A lone tryptophan, set on a strand among acidic side chains, marks the binding site on the TRAM domain of the ribosomal protein uS12 methylthiotransferase RimO from Chromobacterium violaceum. The binder is a 93-residue minibinder. All structures and binding outcomes described here are computed, not measured.

Target sequence: ERRVGQTLQVLVDEIDDEGTAVCRSYADAPEIDGLVFVEDAAGMQPGEFYQVEIVDCSEHDLWGERR

Starting binder sequence: MSPEKLISLGIRLVEHFKVFKILEISPINENVVSVIVEDKYGYILRMKINFKKYRIRMRRIAGPIEGYEEYSLNLRRMINEKAYLIEELVKQQ

Backbone model:
């Protein structure tokens, strides 16, 4: 199934040393065994939920942009 | 590592891939450089190259979404084949 273009709710686990929010998909997403990265993490906090639009993917992980 | 050395290493790494035109490069911190590139299909991509962890993270900034998922997987496989270059470049310093 195509994942790029979909919007997911994510939970932020941490903001890493590259300035990227490292997130996991939450409750209403398909079963995803990887991470969701958000590169422009300005204003994002660990432990908070955000809506992200998926803009890129790898075999296991996704990249999103905050909506 | 100094910002000048990070930029130099980033340029050298990206040039080894031979498929990208560098549009922008800047250090994020003492270990990580951000590089914006254009590929031959007109996609604009950001690469974050971590010289401490020997890791490249790449994502699309611009370009058509149709067909991108397959292209992205193939592109990432090519980059992974050359990931050993990060450690080699660091060891030369």
């Amino acid at each position: 199934e195509r994942r790029v273009g979909q919007t997911l709710q994510v939970l932020v686990d941490e903001i890493d040393d590259e300035g990227t929010a490292v997130c996991r998909s939450y409750a209403d997403a398909p079963e995803i065994d990887g991470l969701v990265f958000v590169e422009d993490a300005a204003g994002m906090q660990p432990g908070e939920f955000y809506q992200v639009e998926i803009v890129d993917c790898s075999e296991h992980d996704l990249w999103g942009e905050r909506r | 590592m100094s910002p000048e050395k990070l930029i130099s290493l980033g340029i050298r790494l990206v040039e080894h891939f031979k498929v990208f035109k560098i549009l922008e490069i800047s250090p994020i911190n003492e270990n990580v450089v951000s590089v914006i590139v254009e590929d031959k299909y007109g996609y604009i991509l950001r690469m974050k190259i971590n010289f401490k962890k020997y890791r490249i993270r790449m994502r699309r900034i611009a370009g058509p979404i149709e067909g991108y998922e397959e292209y992205s997987l193939n592109l990432r496989r090519m980059i992974n084949e050359k990931a050993y270059l990060i450690e080699e470049l660091v060891k030369q310093q």

The binder's strands face the target's Asp16, Asp17, Glu18 and Glu39, while its second helix lies along target residues Asp56 to Glu59, beside Trp63. Every change is made in the binder, and each mutant is compared with the template, the best design up to that point.

The first mutant is Arg57His + Glu66Gln. Arg57, on strand 4, forms salt bridges with target Asp16 and Glu18 and rests against Phe37, while loop residue Glu66 pairs with target Arg2. The mutant is predicted to bind worse and is dropped. It has no reliable modelled placement on the target. Lost charge pairing is a likely cause, though the two changes cannot be separated.

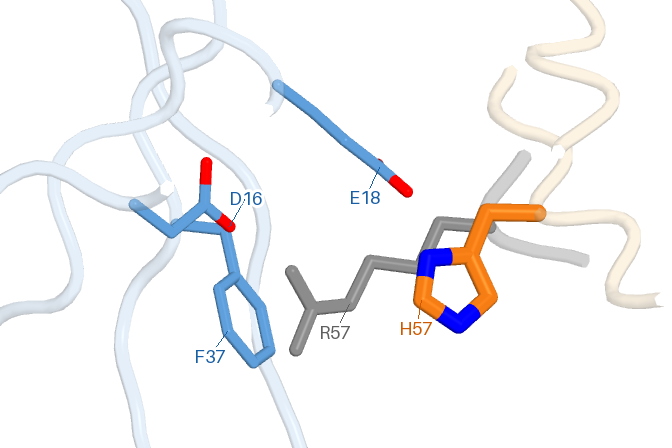
Arg57His beside target Asp16, Glu18 and Phe37, with the old side chain in gray, the new one in orange and target residues in blue. Dashes in these pictures mark polar contacts in a single prediction; the text goes by what most predictions agree on, which may be fewer bonds.

Arg76His replaces a helix 2 arginine that pairs with target Asp56, hydrogen-bonds to the Cys57 backbone and lies against Cys57, Ser58 and Trp63. Predicted affinity moves upward, and the mutant becomes the template. Histidine keeps the backbone bond, hydrogen-bonds to Asp56 and contacts Asp56, Ser58 and Trp63. A compact polar ring may fit here better than a long flexible chain, even though some contacts elsewhere lapse, including the bond from binder Ser72 to Asp56.

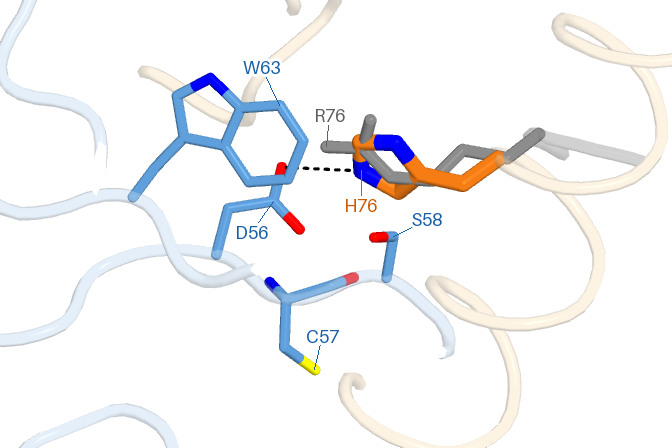
Arg76His with target Asp56, Cys57, Ser58 and Trp63.

Leu45Lys alters a strand 3 residue with no persistent target contact. The binder is expected to bind more avidly, and the change is carried forward. Lys45 also makes no lasting contact. Binder Ser72 regains its hydrogen bond to target Asp56 as His76 loses its own, and binder Arg59 loses a salt bridge to target Glu39. These shifts do not explain the gain, although added positive charge may suit the acidic target.

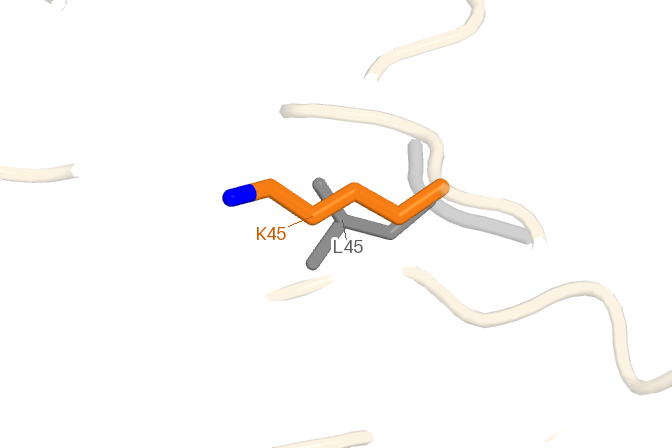
Leu45Lys, with no target residue near enough to be drawn.

Ile61Leu + Leu73Ile changes a strand 4 residue without lasting target contact and a helix 2 residue that touches target Cys57 and Ser58. This mutant is predicted to bind better and becomes the template. Leu61 remains out of contact, while Ile73 sits against target Ser58 and Glu59. Altered packing at the interface or within the binder could be responsible, and neither change can be credited alone.

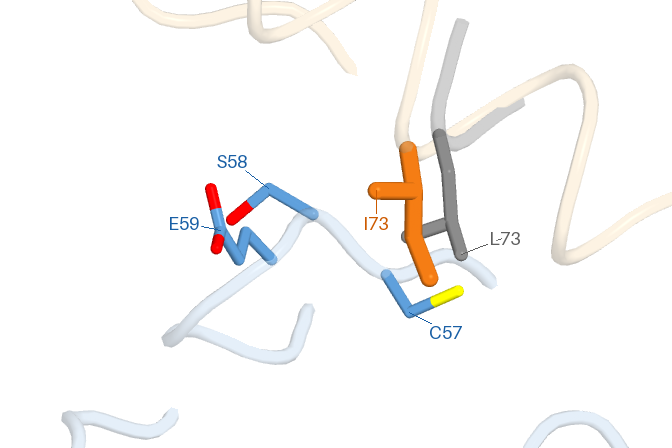
Leu73Ile with target Cys57, Ser58 and Glu59.

Tyr68Asn replaces a helix 2 tyrosine that leans on target Asp56 and hydrogen-bonds to it. Computed affinity moves downward, so the template stands. Asn68 makes no sustained target contact, probably because it is too short to reach the carboxylate.

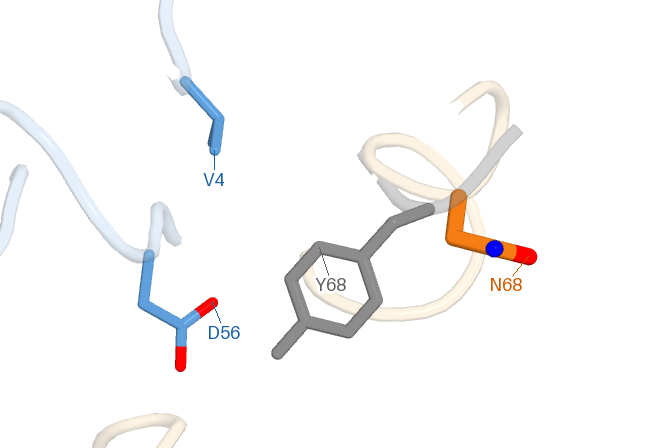
Tyr68Asn with target Val4 and Asp56.

Ile73Arg puts a positive charge where isoleucine meets target Ser58 and Glu59. The binder is expected to bind much as before, and Ile73 is retained. Arginine touches the same residues without forming a salt bridge to Glu59, which suggests that merely placing an opposite charge nearby adds little.

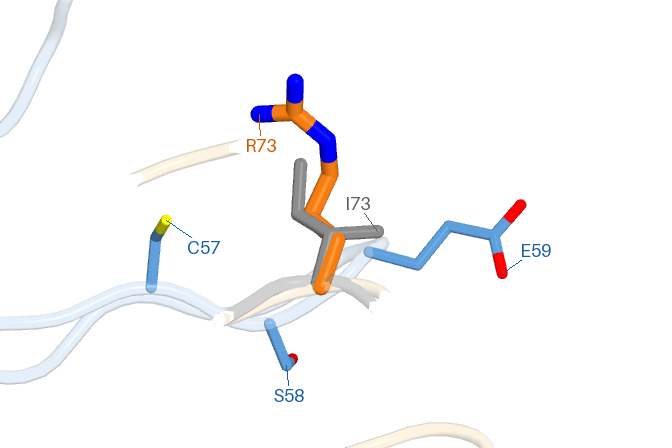
Ile73Arg with target Cys57, Ser58 and Glu59.

His76Phe + Glu87Asp makes two changes in helix 2. His76 bonds to the target's Cys57 backbone and contacts Ser58 and Trp63, whereas Glu87 has no regular target partner. The mutant is predicted to bind far worse and is dropped. Phe76 touches Cys57, Ser58 and Trp63, Asp87 stays out of contact, and binder Lys45 gains a salt bridge to target Asp56. The phenyl ring's inability to make the backbone hydrogen bond is the likeliest cause, although Glu87Asp may contribute.

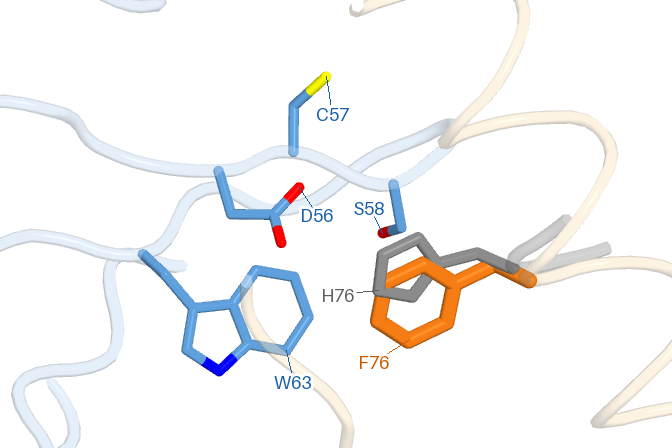
His76Phe with target Asp56, Cys57, Ser58 and Trp63.

Arg59Tyr + Glu69Arg alters both sheet and helix. Arg59, on strand 4, lies against target Glu39, Trp63 and Glu65 and forms a salt bridge with the last. Glu69, on helix 2, contacts target Arg2, Val4 and Cys57 and hydrogen-bonds to the backbone of Arg3 and Val4. Predicted affinity falls steeply, and neither change is kept. Tyr59 still touches Glu39 and Trp63 and bonds to target Thr20, but the salt bridge is gone. Arg69 bonds only to the backbone of target Glu1. Binder Arg60 and Tyr68 also lose contacts with target Asp56, so the disruption appears to spread.

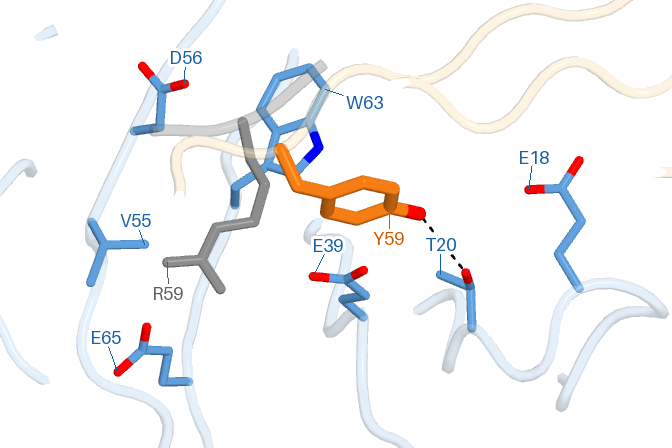
Arg59Tyr with target residues including Thr20, Glu39, Trp63 and Glu65.

Arg60Ala shortens a strand 4 residue that hydrogen-bonds to the target's Val55 backbone, rests on Asp56 and bonds to Asp56 through its own backbone. The binder is expected to bind less avidly, and Arg60 stays. Alanine preserves the Asp56 contacts but not the Val55 bond, and binder Tyr68 comes away from Asp56. A long hydrogen-bond donor seems to help seat this region.

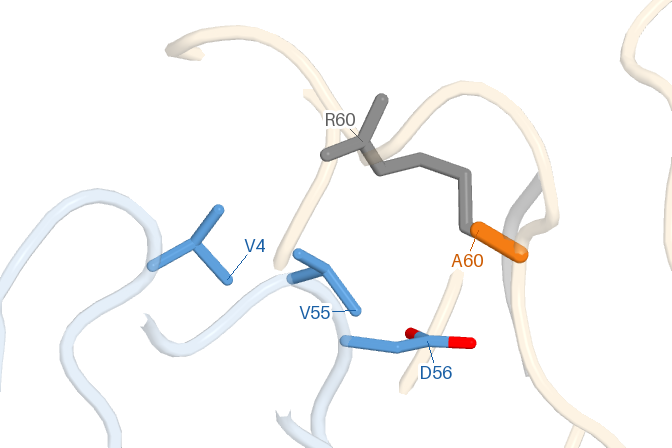
Arg60Ala with target Val4, Val55 and Asp56.

Ser72Lys + Ile73Ser changes neighbours on helix 2. Ser72 hydrogen-bonds to target Asp56 and the Cys57 backbone, and Ile73 touches target Ser58 and Glu59. The mutant is predicted to bind far worse and is discarded. No dependable complex emerges from which to read contacts. Lysine may be too large for the serine's place, but its effect is not isolated.

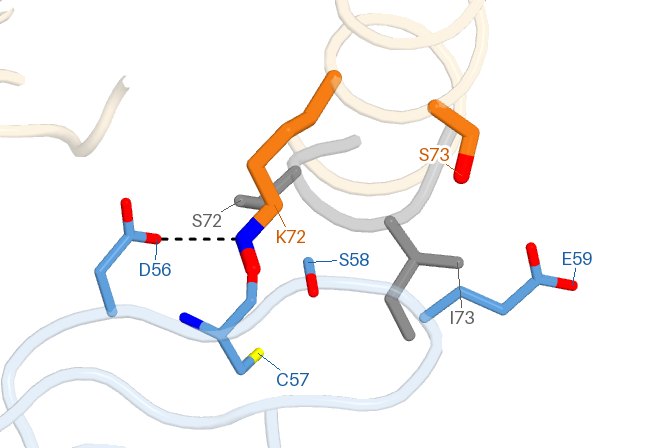
Ser72Lys + Ile73Ser with target Asp56, Cys57, Ser58 and Glu59.

Tyr68Gly + Ser72Asp replaces the helix 2 side chains that hydrogen-bond to target Asp56. Computed affinity drops sharply, leaving the template unchanged. Gly68 has no stable contact, Asp72 brings a negative charge close to Asp56, and bonds to the backbone of target Val55 and Arg3 disappear. Charge repulsion probably compounds the loss of the tyrosine, and glycine may also loosen the helix.

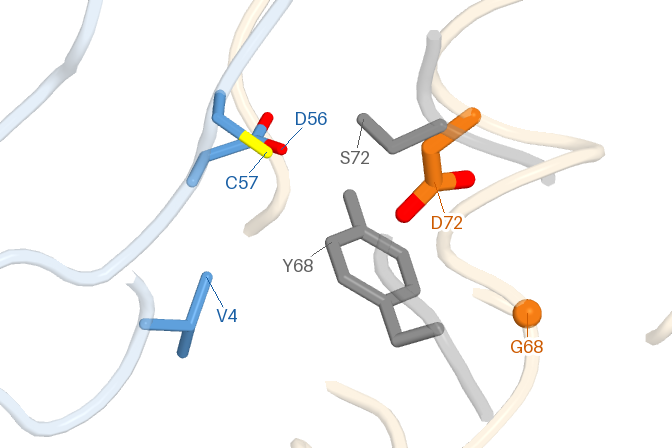
Tyr68Gly + Ser72Asp with target Val4, Asp56 and Cys57.

Glu69Arg, now alone, reverses the charge of the residue that bonds to the backbone of target Arg3 and Val4. The binder is expected to bind less avidly, and the change is dropped. Arg69 touches only target Cys57. A carboxylate can accept hydrogen bonds from backbone NH groups and arginine's side chain cannot, which plausibly accounts for the loss. The larger predicted loss with Arg59Tyr + Glu69Arg suggests that the tyrosine carries its own cost.

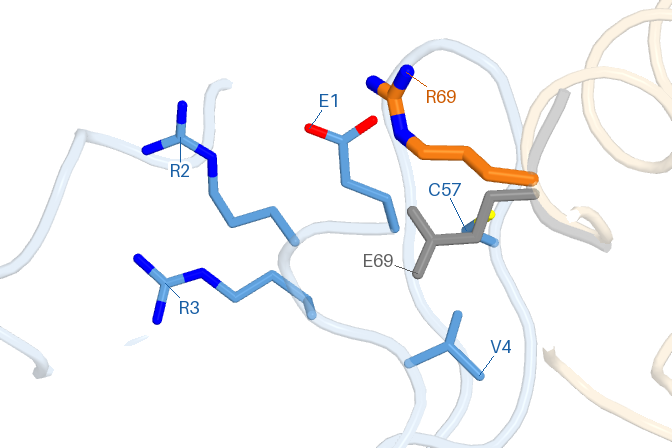
Glu69Arg with target Glu1, Arg2, Arg3, Val4 and Cys57.

Ile73Thr places a smaller, polar residue where isoleucine contacts target Ser58 and Glu59. The prediction shows no clear gain or loss, and the template stands. Threonine keeps the same partners, and binder Glu69 adds a salt bridge to target Arg3. Together with Ile73Arg, this suggests a tolerant position.

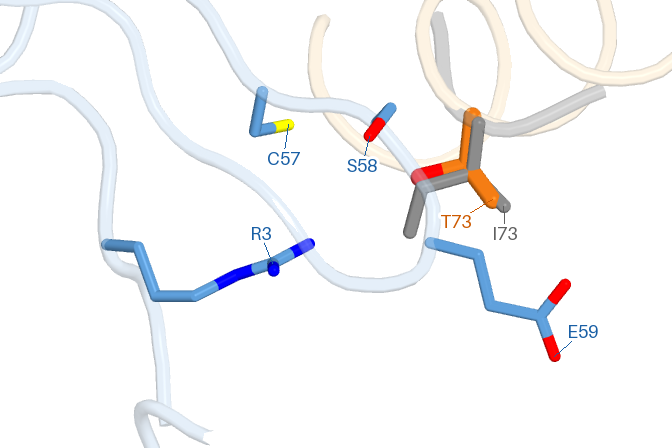
Ile73Thr with target Arg3, Cys57, Ser58 and Glu59.

Glu69Phe substitutes an aromatic ring for the glutamate that engages target Arg2, Arg3, Val4 and Cys57. Predicted affinity moves far downward, and Glu69 is retained. Only the Cys57 contact survives. The ring cannot replace the backbone hydrogen bonds, and its rigid, nonpolar bulk may explain why it fares worse than arginine.

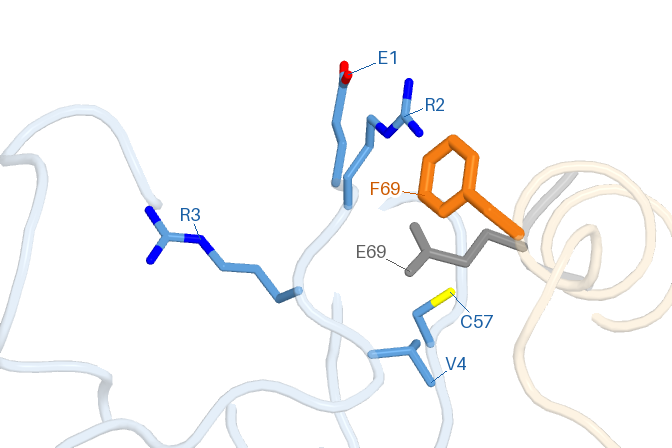
Glu69Phe with target Glu1, Arg2, Arg3, Val4 and Cys57.

Glu69Thr offers a short hydroxyl side chain to the same stretch of target backbone. The binder is expected to bind less avidly, so this change is not kept. Thr69 touches target Arg2 and Cys57 but makes no bond to Arg3 or Val4. Polarity without the reach and charge of glutamate appears insufficient.

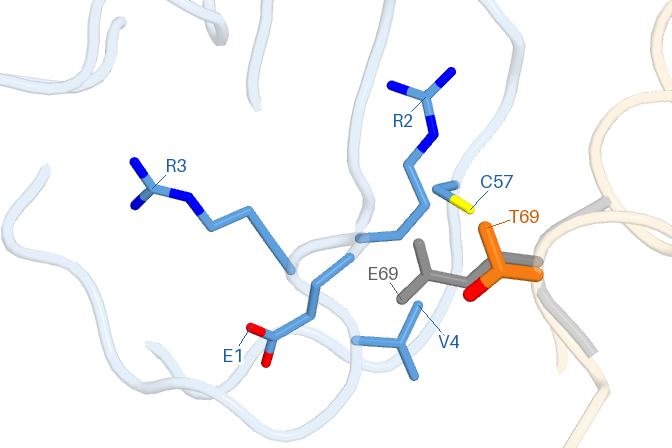
Glu69Thr with target Glu1, Arg2, Arg3, Val4 and Cys57.

Arg60Gly removes the side chain that bonds to the target's Val55 backbone and rests on Asp56. The mutant is predicted to bind far worse and is dropped. Glycine keeps just its backbone bond to Asp56. Loss of the packing that alanine preserves, perhaps with a more flexible strand, could explain the heavier penalty.

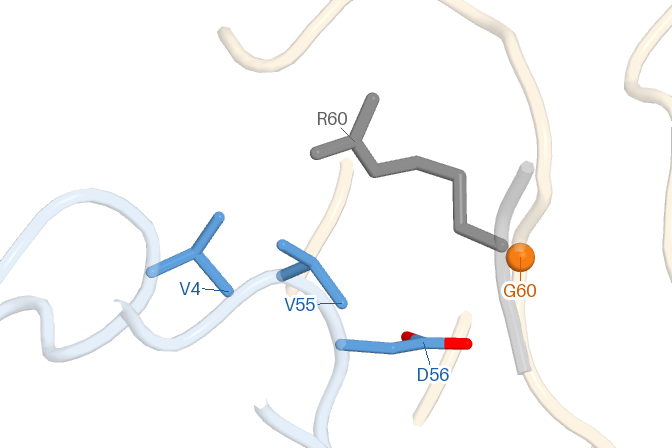
Arg60Gly with target Val4, Val55 and Asp56.

Asn50Pro + Arg60Ile changes a strand 3 asparagine that hydrogen-bonds to target Asp17 and Glu18, along with the arginine facing target Val55 and Asp56. Computed affinity falls greatly, and the template is kept. The mutant cannot be placed on the target with confidence. Neither new side chain can hydrogen-bond, and proline may distort the strand, so either change could be responsible.

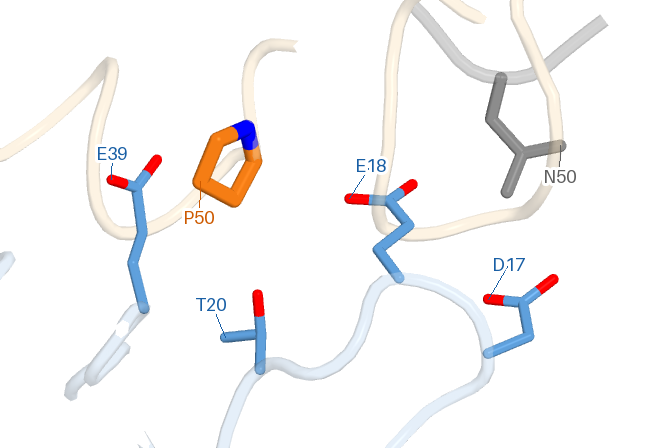
Asn50Pro, with the mutant laid onto the earlier design's pose, beside target Asp17, Glu18, Thr20 and Glu39.

Arg59Lys + Ser72His replaces the arginine lying against target Glu39, Trp63 and Glu65 and the serine bonded to target Asp56 and Cys57. The binder is expected to bind much less avidly, and both changes are discarded. Lys59 keeps the Glu65 salt bridge and the contacts with Glu39 and Trp63. His72 only grazes Asp56 and Cys57, while binder Tyr68 loses Asp56 and binder Glu69 loses its bond to target Arg3. This pattern suggests that histidine pushes the helix away, although a cost from Lys59 cannot be excluded.

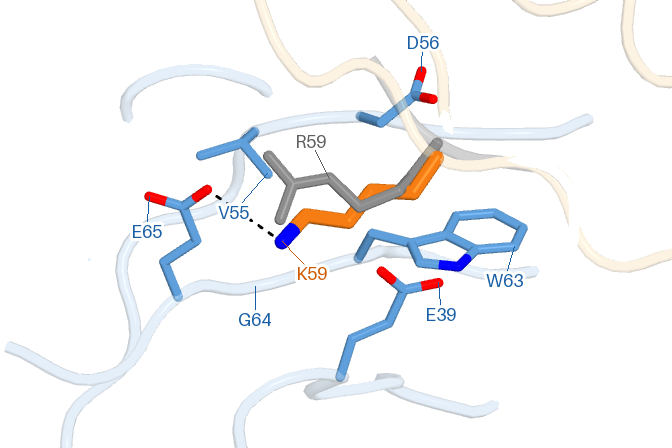
Arg59Lys with target residues including Glu39, Asp56, Trp63 and Glu65.

Lys18Glu + Arg60Lys alters a binder loop residue with no lasting target contact and the arginine that engages target Val55 and Asp56. Predicted binding shows neither clear gain nor loss, and the template stays. The binder's new Glu18 remains out of contact, while Lys60 reproduces the arginine's interactions, including the Val55 backbone bond. Either long, basic donor appears adequate here.

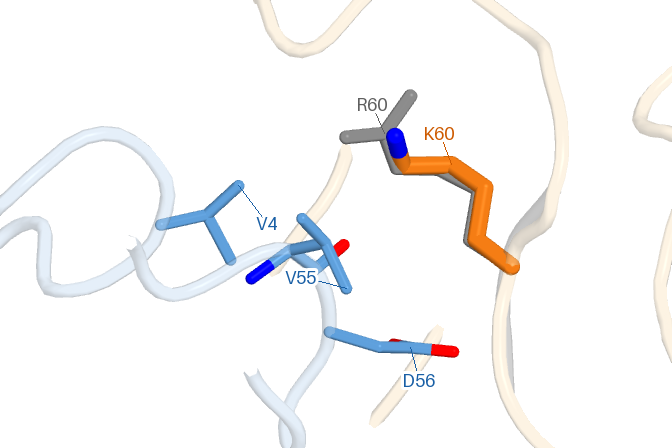
Arg60Lys with target Val4, Val55 and Asp56.

The best design overall carries Leu45Lys + Ile61Leu + Leu73Ile + Arg76His. It is predicted to bind far better than the starting design, and its interface is modelled with confidence.

Final binder sequence: MSPEKLISLGIRLVEHFKVFKILEISPINENVVSVIVEDKYGYIKRMKINFKKYRIRMRRLAGPIEGYEEYSINLHRMINEKAYLIEELVKQQ

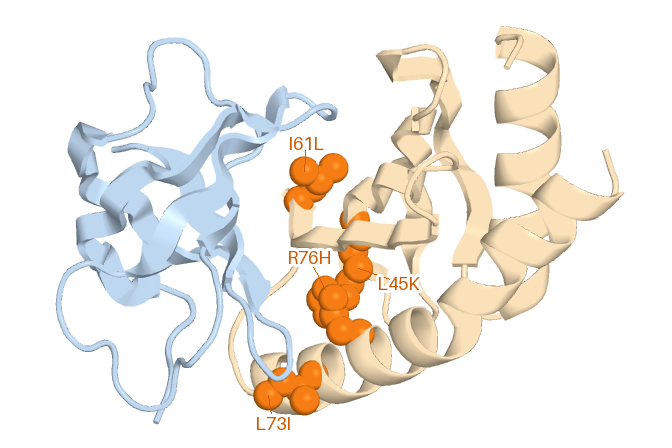
The whole final complex, with the target in pale blue, the binder in pale orange and the side chains that differ from the start as orange spheres.

The predictions favor a binder that presents a basic sheet to this acidic target and hydrogen-bonds to its exposed backbone. Binder Lys53, Arg55 and Arg57, with polar Asn50, meet the target's Asp16 to Glu18, while binder Arg46 and Arg59 pair with target Glu39 and Glu65, respectively. Support for these positions comes only from modelled contacts and, for some, combined changes. Single changes give firmer evidence for glutamate at binder position 69, facing the backbone of target Arg3 and Val4, and for tyrosine at 68, reaching target Asp56. Binder position 60 favors a long donor, arginine or lysine, for the target's Val55 backbone, and 76 favors histidine beside target Cys57 and Trp63. Lysine at binder position 45 helps without steady contact, small polar serine appears to suit 72, and 73 accepts isoleucine, threonine or arginine.

The predictions disfavor shortening binder residues 60 or 68 and replacing the carboxylate at 69. With the lesser certainty of paired changes, they also disfavor bulk or negative charge at 72, a nonpolar ring at 76, proline at 50 and loss of positive charge at 57 or 59.